Editing a Nanobody Against a Helical Face of a Toxin

How does a small antibody domain hold on to a surface that is greasy in one place and charged in the next? That is the problem at this site on a toxin. Its helices present aromatic side chains that favor contact with other nonpolar groups, and among them sit acids and bases that need partners of opposite charge or good hydrogen bonds. A binder has to satisfy both kinds of neighbor at once. The binder here is a nanobody, a single antibody domain that makes contact mainly through three loops, CDR1, CDR2 and CDR3. All structures and changes in binding described here are computed by a model that judges predicted interfaces; none is measured.

The target, which may be one domain of the toxin: MKRTIQVMQEADADLKSIWFYGYWNFGINKAEDYARKLYQRFYHLEENELGRKRVDLGNAIFSMPHREHVIYYLVESENVFIMRVLHHSQDALSQISIPIWF

The starting nanobody: QVQLQESGGGLVQAGGSLRLSCAASAALSSFAAVGWYRQAPGKERAAAAAADDDGNTAAADSVKGRFTISRDNAKNTVYLQMNSLKPEDTAVYYCAAGRYLFGVRDYWGQGTQVTVSS

The predicted pose of the binder on its target:
């Protein structure tokens, strides 16, 4: 079964912050390489095992580590919503909220 | 479905200036990021300069202070102003744009050759 990956607006903002941090500390090509590998990590979820289930953060929420960051995502049916990409030192509980739009 | 077309490349003497243009077939405001990449002979393609949709810019250390990326949404055009050119700036320059910020580019131009002679 192949899932659809959707990168949410907050995760895009996280990626922008990560990119500029990498740019200022290591240069544009290191920042580009790190960002590209993060996106490849997202697409790994299309057909592969999901990461750690995070019931402490909410129903159907998962996490997956990538170097200095942790990717948080919501899985619904055939969709994976990339919600946040946080540094491993950040408190996930305080940073994650699940949008409910019924 | 979006096409990007570079222009403005050519032969220039070291210390000279050149302005590259990249015309887009779709509104530039629809892209979160635009950038200029270059590939020198025998090297991998690398980012030279990039800009987000908020006016923030970045440049490779080797071109900081010499290259300036900008965009003109009214003309649907991305620019690269290249000053104080050096022979090591010789490369094919590619324009790129994407829906996502930096690191992922959905659309690429065909490239324009810049040659800097000493």
């Amino acid at each position: 079964m192949k899932r659809t990956i959707q990168v949410m607006q907050e995760a895009d903002a996280d990626l922008k912050s990560i990119w500029f941090y990498g740019y200022w500390n290591f240069g544009i090509n290191k920042a580009e390489d790190y960002a590209r590998k993060l996106y490849q990590r997202f697409y790994h979820l299309e057909e592969n095992e999901l990461g750690r289930k995070r019931v402490d953060l909410g129903n159907a929420i998962f996490s997956m580590p990538h170097r200095e960051h942790v990717i948080y995502y919501l899985v619904e049916s055939e969709n994976v919503f990339i919600m946040r990409v946080l540094h491993h030192s950040q408190d996930a509980l305080s940073q994650i909220s699940i949008p409910i739009w019924f | 479905q979006v096409q990007l077309q570079e222009s403005g490349g050519g032969l220039v003497q070291a210390g000279g200036s050149l302005r590259l243009s990249c015309a887009a077939s779709a509104a530039l405001s629809s892209f979160a990021a635009v950038g200029w990449y270059r590939q020198a002979p025998g090297k991998e393609r690398a980012a030279a300069a990039a800009a987000d949709d908020d006016g923030n810019t970045a440049a490779a250390d080797s071109v900081k202070g010499r290259f300036t990326i900008s965009r003109d949404n009214a003309k649907n055009t991305v620019y690269l102003q290249m000053n104080s050119l050096k022979p090591e700036d010789t490369a094919v320059y590619y324009c790129a744009a994407g829906r996502y910020l930096f690191g992922v580019r959905d659309y690429w131009g065909q490239g324009t050759q810049v040659t800097v002679s000493s």

Residue numbers run sequentially along each chain. On the target, W19, F20, Y23 and I28 form the greasy part, D12 and E32 are acidic, K16 and R36 are basic, and Y39 and Y43 add aromatic rings that also carry hydroxyls. In the starting design, CDR2 of the binder places D52 and D54 in salt bridges with target K16 and rests A58 on W19 and Y23. CDR3 brings Y100, L101, F102, V104 and R105 to the surface, with R105 in a salt bridge with E32. This design is the first template, meaning the best design so far, against which each trial is compared.

Trial 1. In CDR3, binder Y100 lies against target V7 and Y39. What does the edit Y to R at position 100 do?

Result: Predicted binding is about the same, and the template stays as it is. R100 keeps the contact with Y39 but loses the one with V7, and binder A47 no longer packs against E32. Arginine's long side chain can still lie along an aromatic ring, which may be why so large a change in character costs so little.

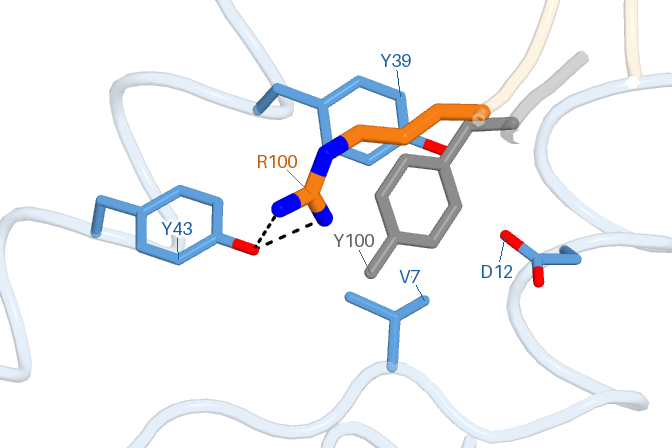
Close-up of Y100R, with the old side chain in gray, the new one in orange and target residues V7, D12, Y39 and Y43 in blue. Each close-up shows one of several predicted models, with close polar atoms joined by dashes; the text goes by what most predictions agree on, which may be fewer bonds.

Trial 2. Two CDR2 positions change together: D to A at position 54, where the aspartate pairs with K16, and A to Y at position 58, where the alanine sits on W19 and Y23. How does the pair fare?

Result: This double edit is expected to be a weaker binder, so it is not kept. The model does not settle on a reliable arrangement for it, so there are no new contacts to explain the loss. Alanine cannot form a salt bridge with K16, and tyrosine is far bulkier than the alanine it replaces; either could plausibly hurt, and the trial does not separate them.

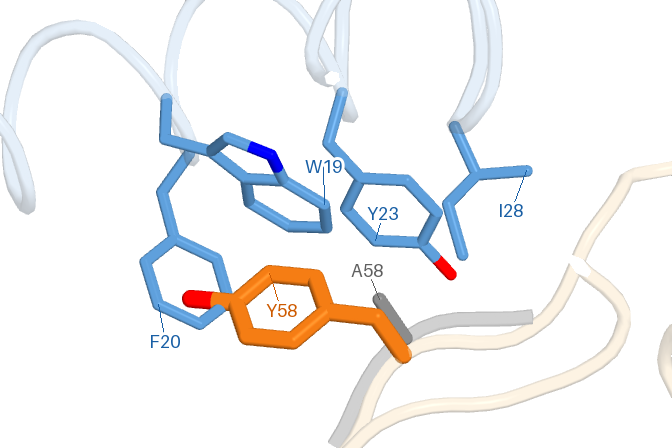
Close-up of A58Y, laid onto the pose of the earlier design, with target residues W19, F20, Y23 and I28.

Trial 3. Binder L101, in CDR3, packs against target K16. What follows from L to S at position 101?

Result: The edit is expected to help, and S101 becomes part of the template. The serine still touches K16, and it now hydrogen-bonds to D12 through both its side chain and its backbone. A likely reason is polarity: a small hydroxyl suits charged neighbors better than a greasy leucine does.

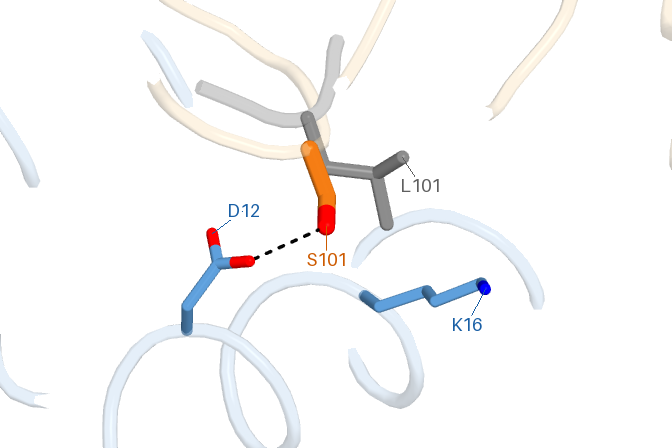
Close-up of L101S, with target residues D12 and K16.

Trial 4. The template now has S101, bonded to D12 and resting on K16. What if the side chain is removed altogether, S to G at position 101?

Result: Predicted binding is weaker, and S101 stays. Both hydrogen bonds to D12 and the contact with K16 disappear, leaving one backbone hydrogen bond from G101 to Y39. Glycine has no side chain with which to replace the serine's hydroxyl, which probably accounts for at least part of the loss.

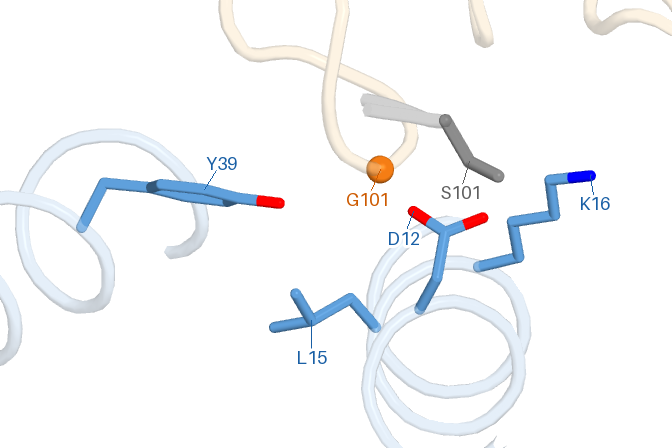
Close-up of S101G, with target residues D12, L15, K16 and Y39.

Trial 5. Back in CDR2, D to P at position 54 is combined with T to R at position 57, a residue that only grazes F20 and Y23. What does this pair do?

Result: It is expected to hurt, and the template is unchanged. P54 has no charge, so the salt bridge with K16 is gone and only a faint contact remains. R57 touches F20 and Y23 as lightly as the threonine did. The lost charge pairing is the likelier cause, although the two edits are not tested apart.

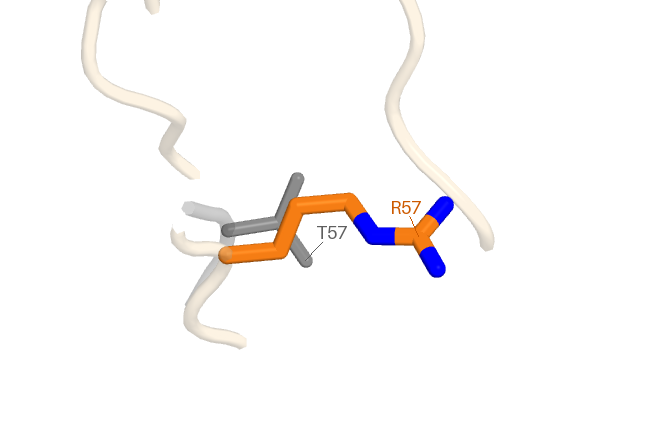
Close-up of T57R, where no target residue is close enough to be drawn.

Trial 6. In the current template, binder F102 of CDR3 packs on target W19. How does F to L at position 102 compare?

Result: No real change is predicted, and F102 is retained. L102 shifts its contact from W19 to L15, another greasy residue. One nonpolar side chain seems able to stand in for another here, even without the aromatic ring.

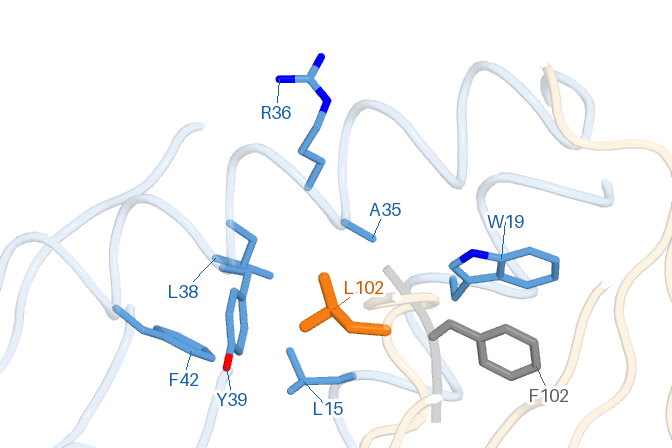
Close-up of F102L, with target residues L15, W19, A35, R36, L38, Y39 and F42.

Trial 7. Position 101 again, this time with a long, positively charged side chain: S to R. Does the nearby acid, D12, make this a good exchange?

Result: The arginine version is expected to be a weaker binder, so S101 remains. R101 does form a salt bridge with D12, and G103 gains a backbone hydrogen bond to E32. However, the new positive charge also lies close to K16, and that repulsion may outweigh the gains.

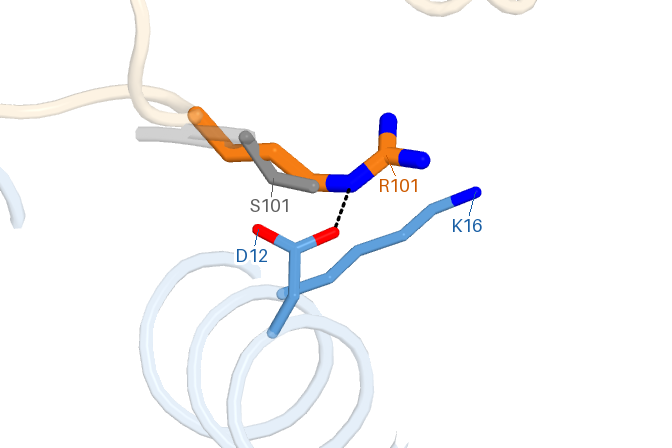
Close-up of S101R, with target residues D12 and K16.

Trial 8. A58, the small CDR2 residue on W19 and Y23, becomes valine, and Y100 becomes arginine. What is the effect of A to V at position 58 together with Y to R at position 100?

Result: Predicted binding is far weaker, and neither edit is carried forward. No dependable arrangement emerges, so the contacts cannot say why. Y to R made little difference on its own in the first template, which points suspicion at the valine without proving it.

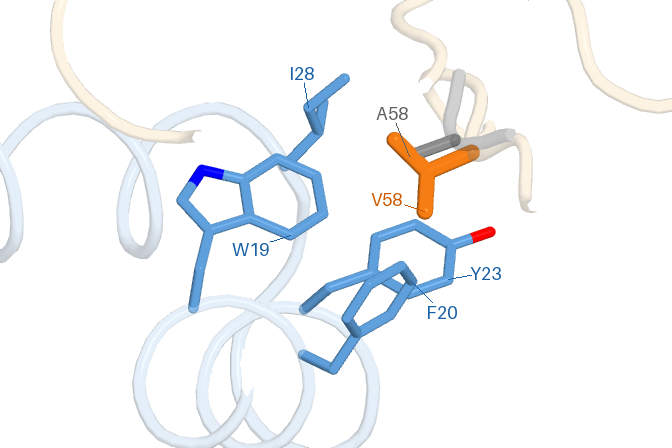
Close-up of A58V, with target residues W19, F20, Y23 and I28.

Trial 9. The same A to V at position 58 is now paired with Y to L at position 100. How does this combination do?

Result: This pair, too, is expected to be a much weaker binder, and the template holds. The contacts do not explain it: V58 touches W19, F20, Y23 and I28, more than the alanine did, and L100 keeps V7 and Y39. Extra contact is evidently no guarantee of stronger predicted binding.

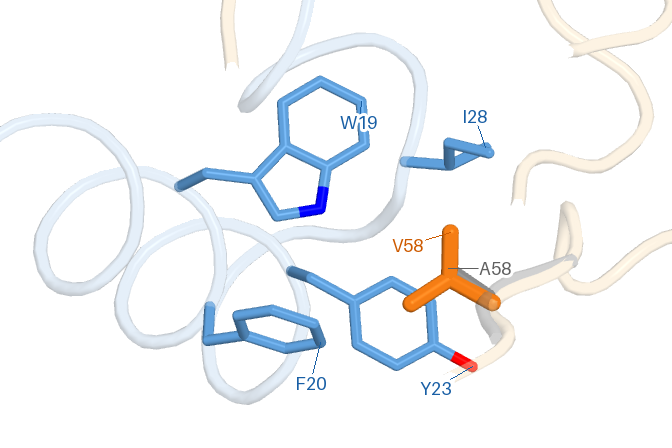
Close-up of A58V, from the trial that pairs it with Y100L, with target residues W19, F20, Y23 and I28.

Trial 10. Two aromatic CDR3 residues give way to smaller, branched ones: Y to I at position 100 and F to V at position 102. What becomes of the interface?

Result: Predicted binding barely moves, and the template keeps both aromatics. I100 holds on to Y39 but loses V7, while V102 touches L15, K16, W19 and A35 where the phenylalanine packed on W19 alone. Both new side chains are still nonpolar, which may be enough to keep the balance.

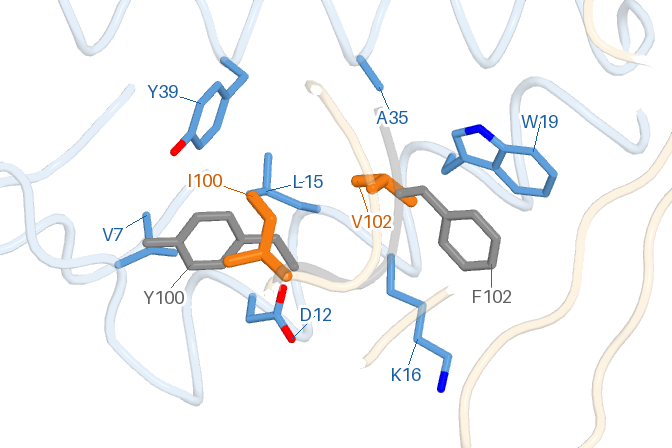
Close-up of F102V and Y100I, with target residues V7, D12, L15, K16, W19, A35 and Y39.

Trial 11. Y to F at position 100 removes only a hydroxyl. Does that hydroxyl matter?

Result: Apparently not: the two versions are predicted to bind about equally well, and Y100 stays. F100 packs on V7 and Y39 just as the tyrosine does. The tyrosine's hydroxyl has no listed hydrogen bond to the target, so little is given up.

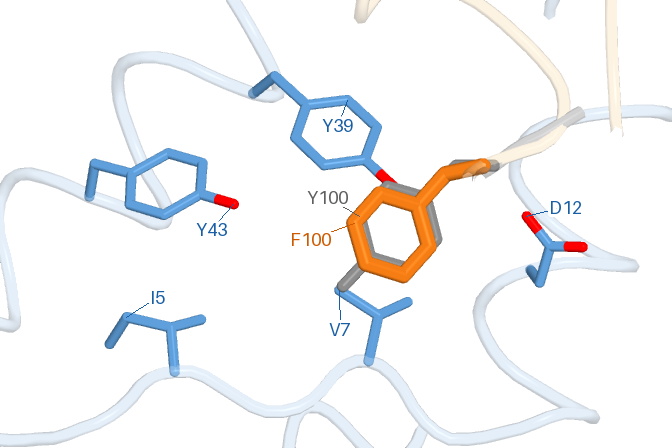
Close-up of Y100F, with target residues I5, V7, D12, Y39 and Y43.

Trial 12. Two residues in salt bridges change together. D52 of CDR2, paired with target K16, becomes lysine, and R105 of CDR3, paired with target E32, also becomes lysine. What do D to K at position 52 and R to K at position 105 do?

Result: The pair is expected to hurt badly, and the template is untouched. The model finds no trustworthy arrangement for it. The edit at 52 puts a positive charge where a negative one faced K16, whereas the edit at 105 keeps its charge, so the reversal at 52 is the more natural suspect.

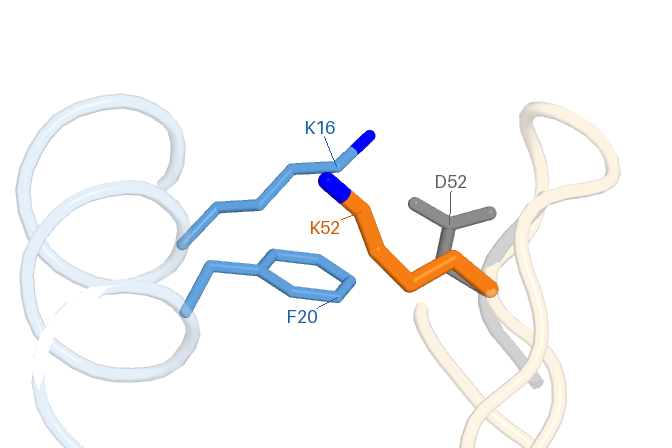
Close-up of D52K, laid onto the pose of the earlier design, with target residues K16 and F20.

Trial 13. Binder R99, early in CDR3, makes only slight contact with target Y39 and Y43. What does R to W at position 99 change?

Result: Next to nothing, by prediction, and R99 is kept. W99 has no lasting contact with the target. A residue that contributes little to begin with can probably be exchanged at little cost.

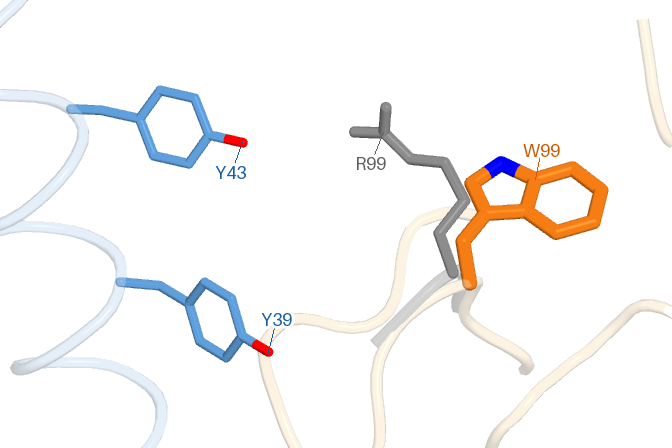
Close-up of R99W, with target residues Y39 and Y43.

Trial 14. A32 of CDR1 lies at the edge of the interface, just brushing D12. What happens when A to K at position 32 is joined by Y to R at position 100?

Result: Predicted binding is stronger, and both edits enter the template. K32 forms a salt bridge with D12, and R100 hydrogen-bonds to Y43 in place of packing on V7 and Y39. Nearby, F102 gains a backbone hydrogen bond to D12, and S101 moves its packing from K16 to Y39. The opposite charges of K32 and D12 offer a plausible reason, but the edits are not separated here.

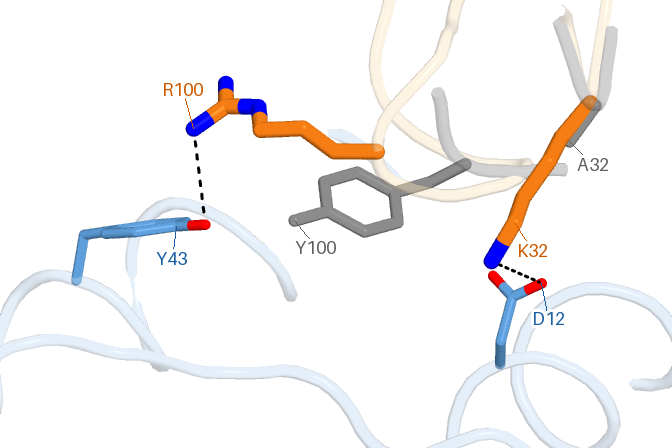
Close-up of Y100R and A32K, with the old binder laid onto the new pose and target residues D12 and Y43.

Trial 15. In the new template, S101 hydrogen-bonds to D12 and packs on Y39, while F102 packs on K16, W19 and F20 and bonds to D12 through its backbone. How do S to N at position 101 and F to Y at position 102 work together?

Result: They are expected to make a far weaker binder, and the template does not change. N101 only skims Y39, and Y102 touches L15 and W19. Both hydrogen bonds to D12 are lost, which may explain much of the drop, though not which edit is responsible.

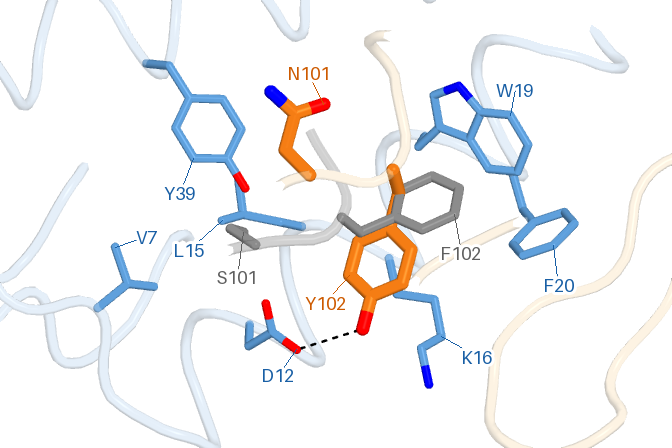
Close-up of F102Y and S101N, with target residues V7, D12, L15, K16, W19, F20 and Y39.

Trial 16. F to M at position 102 is combined with R to Y at position 105, where the arginine forms a salt bridge with E32. What does this do?

Result: This version is expected to be a stronger binder, and it becomes the template. M102 keeps only W19, while Y105 exchanges the salt bridge for a hydrogen bond to E32 and packing against it. R100 now packs on Y39, and G103 adds a backbone hydrogen bond to E32. There are losses as well, including S101's hydrogen bond to D12, so the contacts only partly account for the gain. Tyrosine's ability to both pack and hydrogen-bond may contribute.

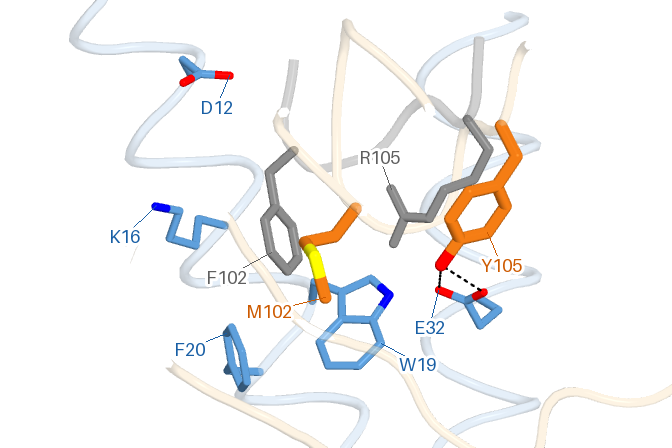
Close-up of F102M and R105Y, with target residues D12, K16, W19, F20 and E32.

The trials end here, and the last template is the best design overall. It differs from the starting nanobody by A32K, Y100R, L101S, F102M and R105Y, and its predicted binding is far stronger.

The final design: QVQLQESGGGLVQAGGSLRLSCAASAALSSFKAVGWYRQAPGKERAAAAAADDDGNTAAADSVKGRFTISRDNAKNTVYLQMNSLKPEDTAVYYCAAGRRSMGVYDYWGQGTQVTVSS

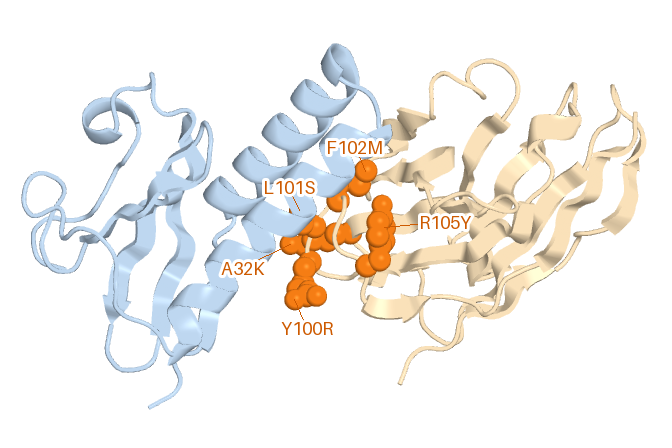
The whole final complex, with the target in pale blue, the binder in pale orange and the side chains that differ from the start as orange spheres.

What, then, does this target want from a binder? The predictions favor acids in CDR2 facing K16: D52, D53 and D54 all form salt bridges with it in the final design. Both pairs of edits that remove the charge at 54 are predicted to be weaker, as is the pair that reverses it at 52. The predictions also favor keeping alanine at 58, on W19 and Y23, since every pair that enlarges it is expected to be weaker, though it is never enlarged alone. At 101 a small polar serine is predicted to do better than leucine, glycine or arginine, and asparagine appears only in a pair expected to be much weaker. Near D12, a positive charge looks useful from position 32, tested only alongside R100, but not from 101, where it also meets K16.

Other positions are more forgiving. Position 102 seems to need a nonpolar side chain against the greasy surface, with methionine, phenylalanine, leucine and valine all workable and tyrosine doubtful. Position 100 accepts arginine, phenylalanine and, in a pair, isoleucine. At 105, tyrosine facing E32 appears in the best design, but its share of the predicted gain is unknown. The things to avoid are lost or reversed charges opposite K16, added bulk at 58, and the assumption that more contacts must bring stronger predicted binding.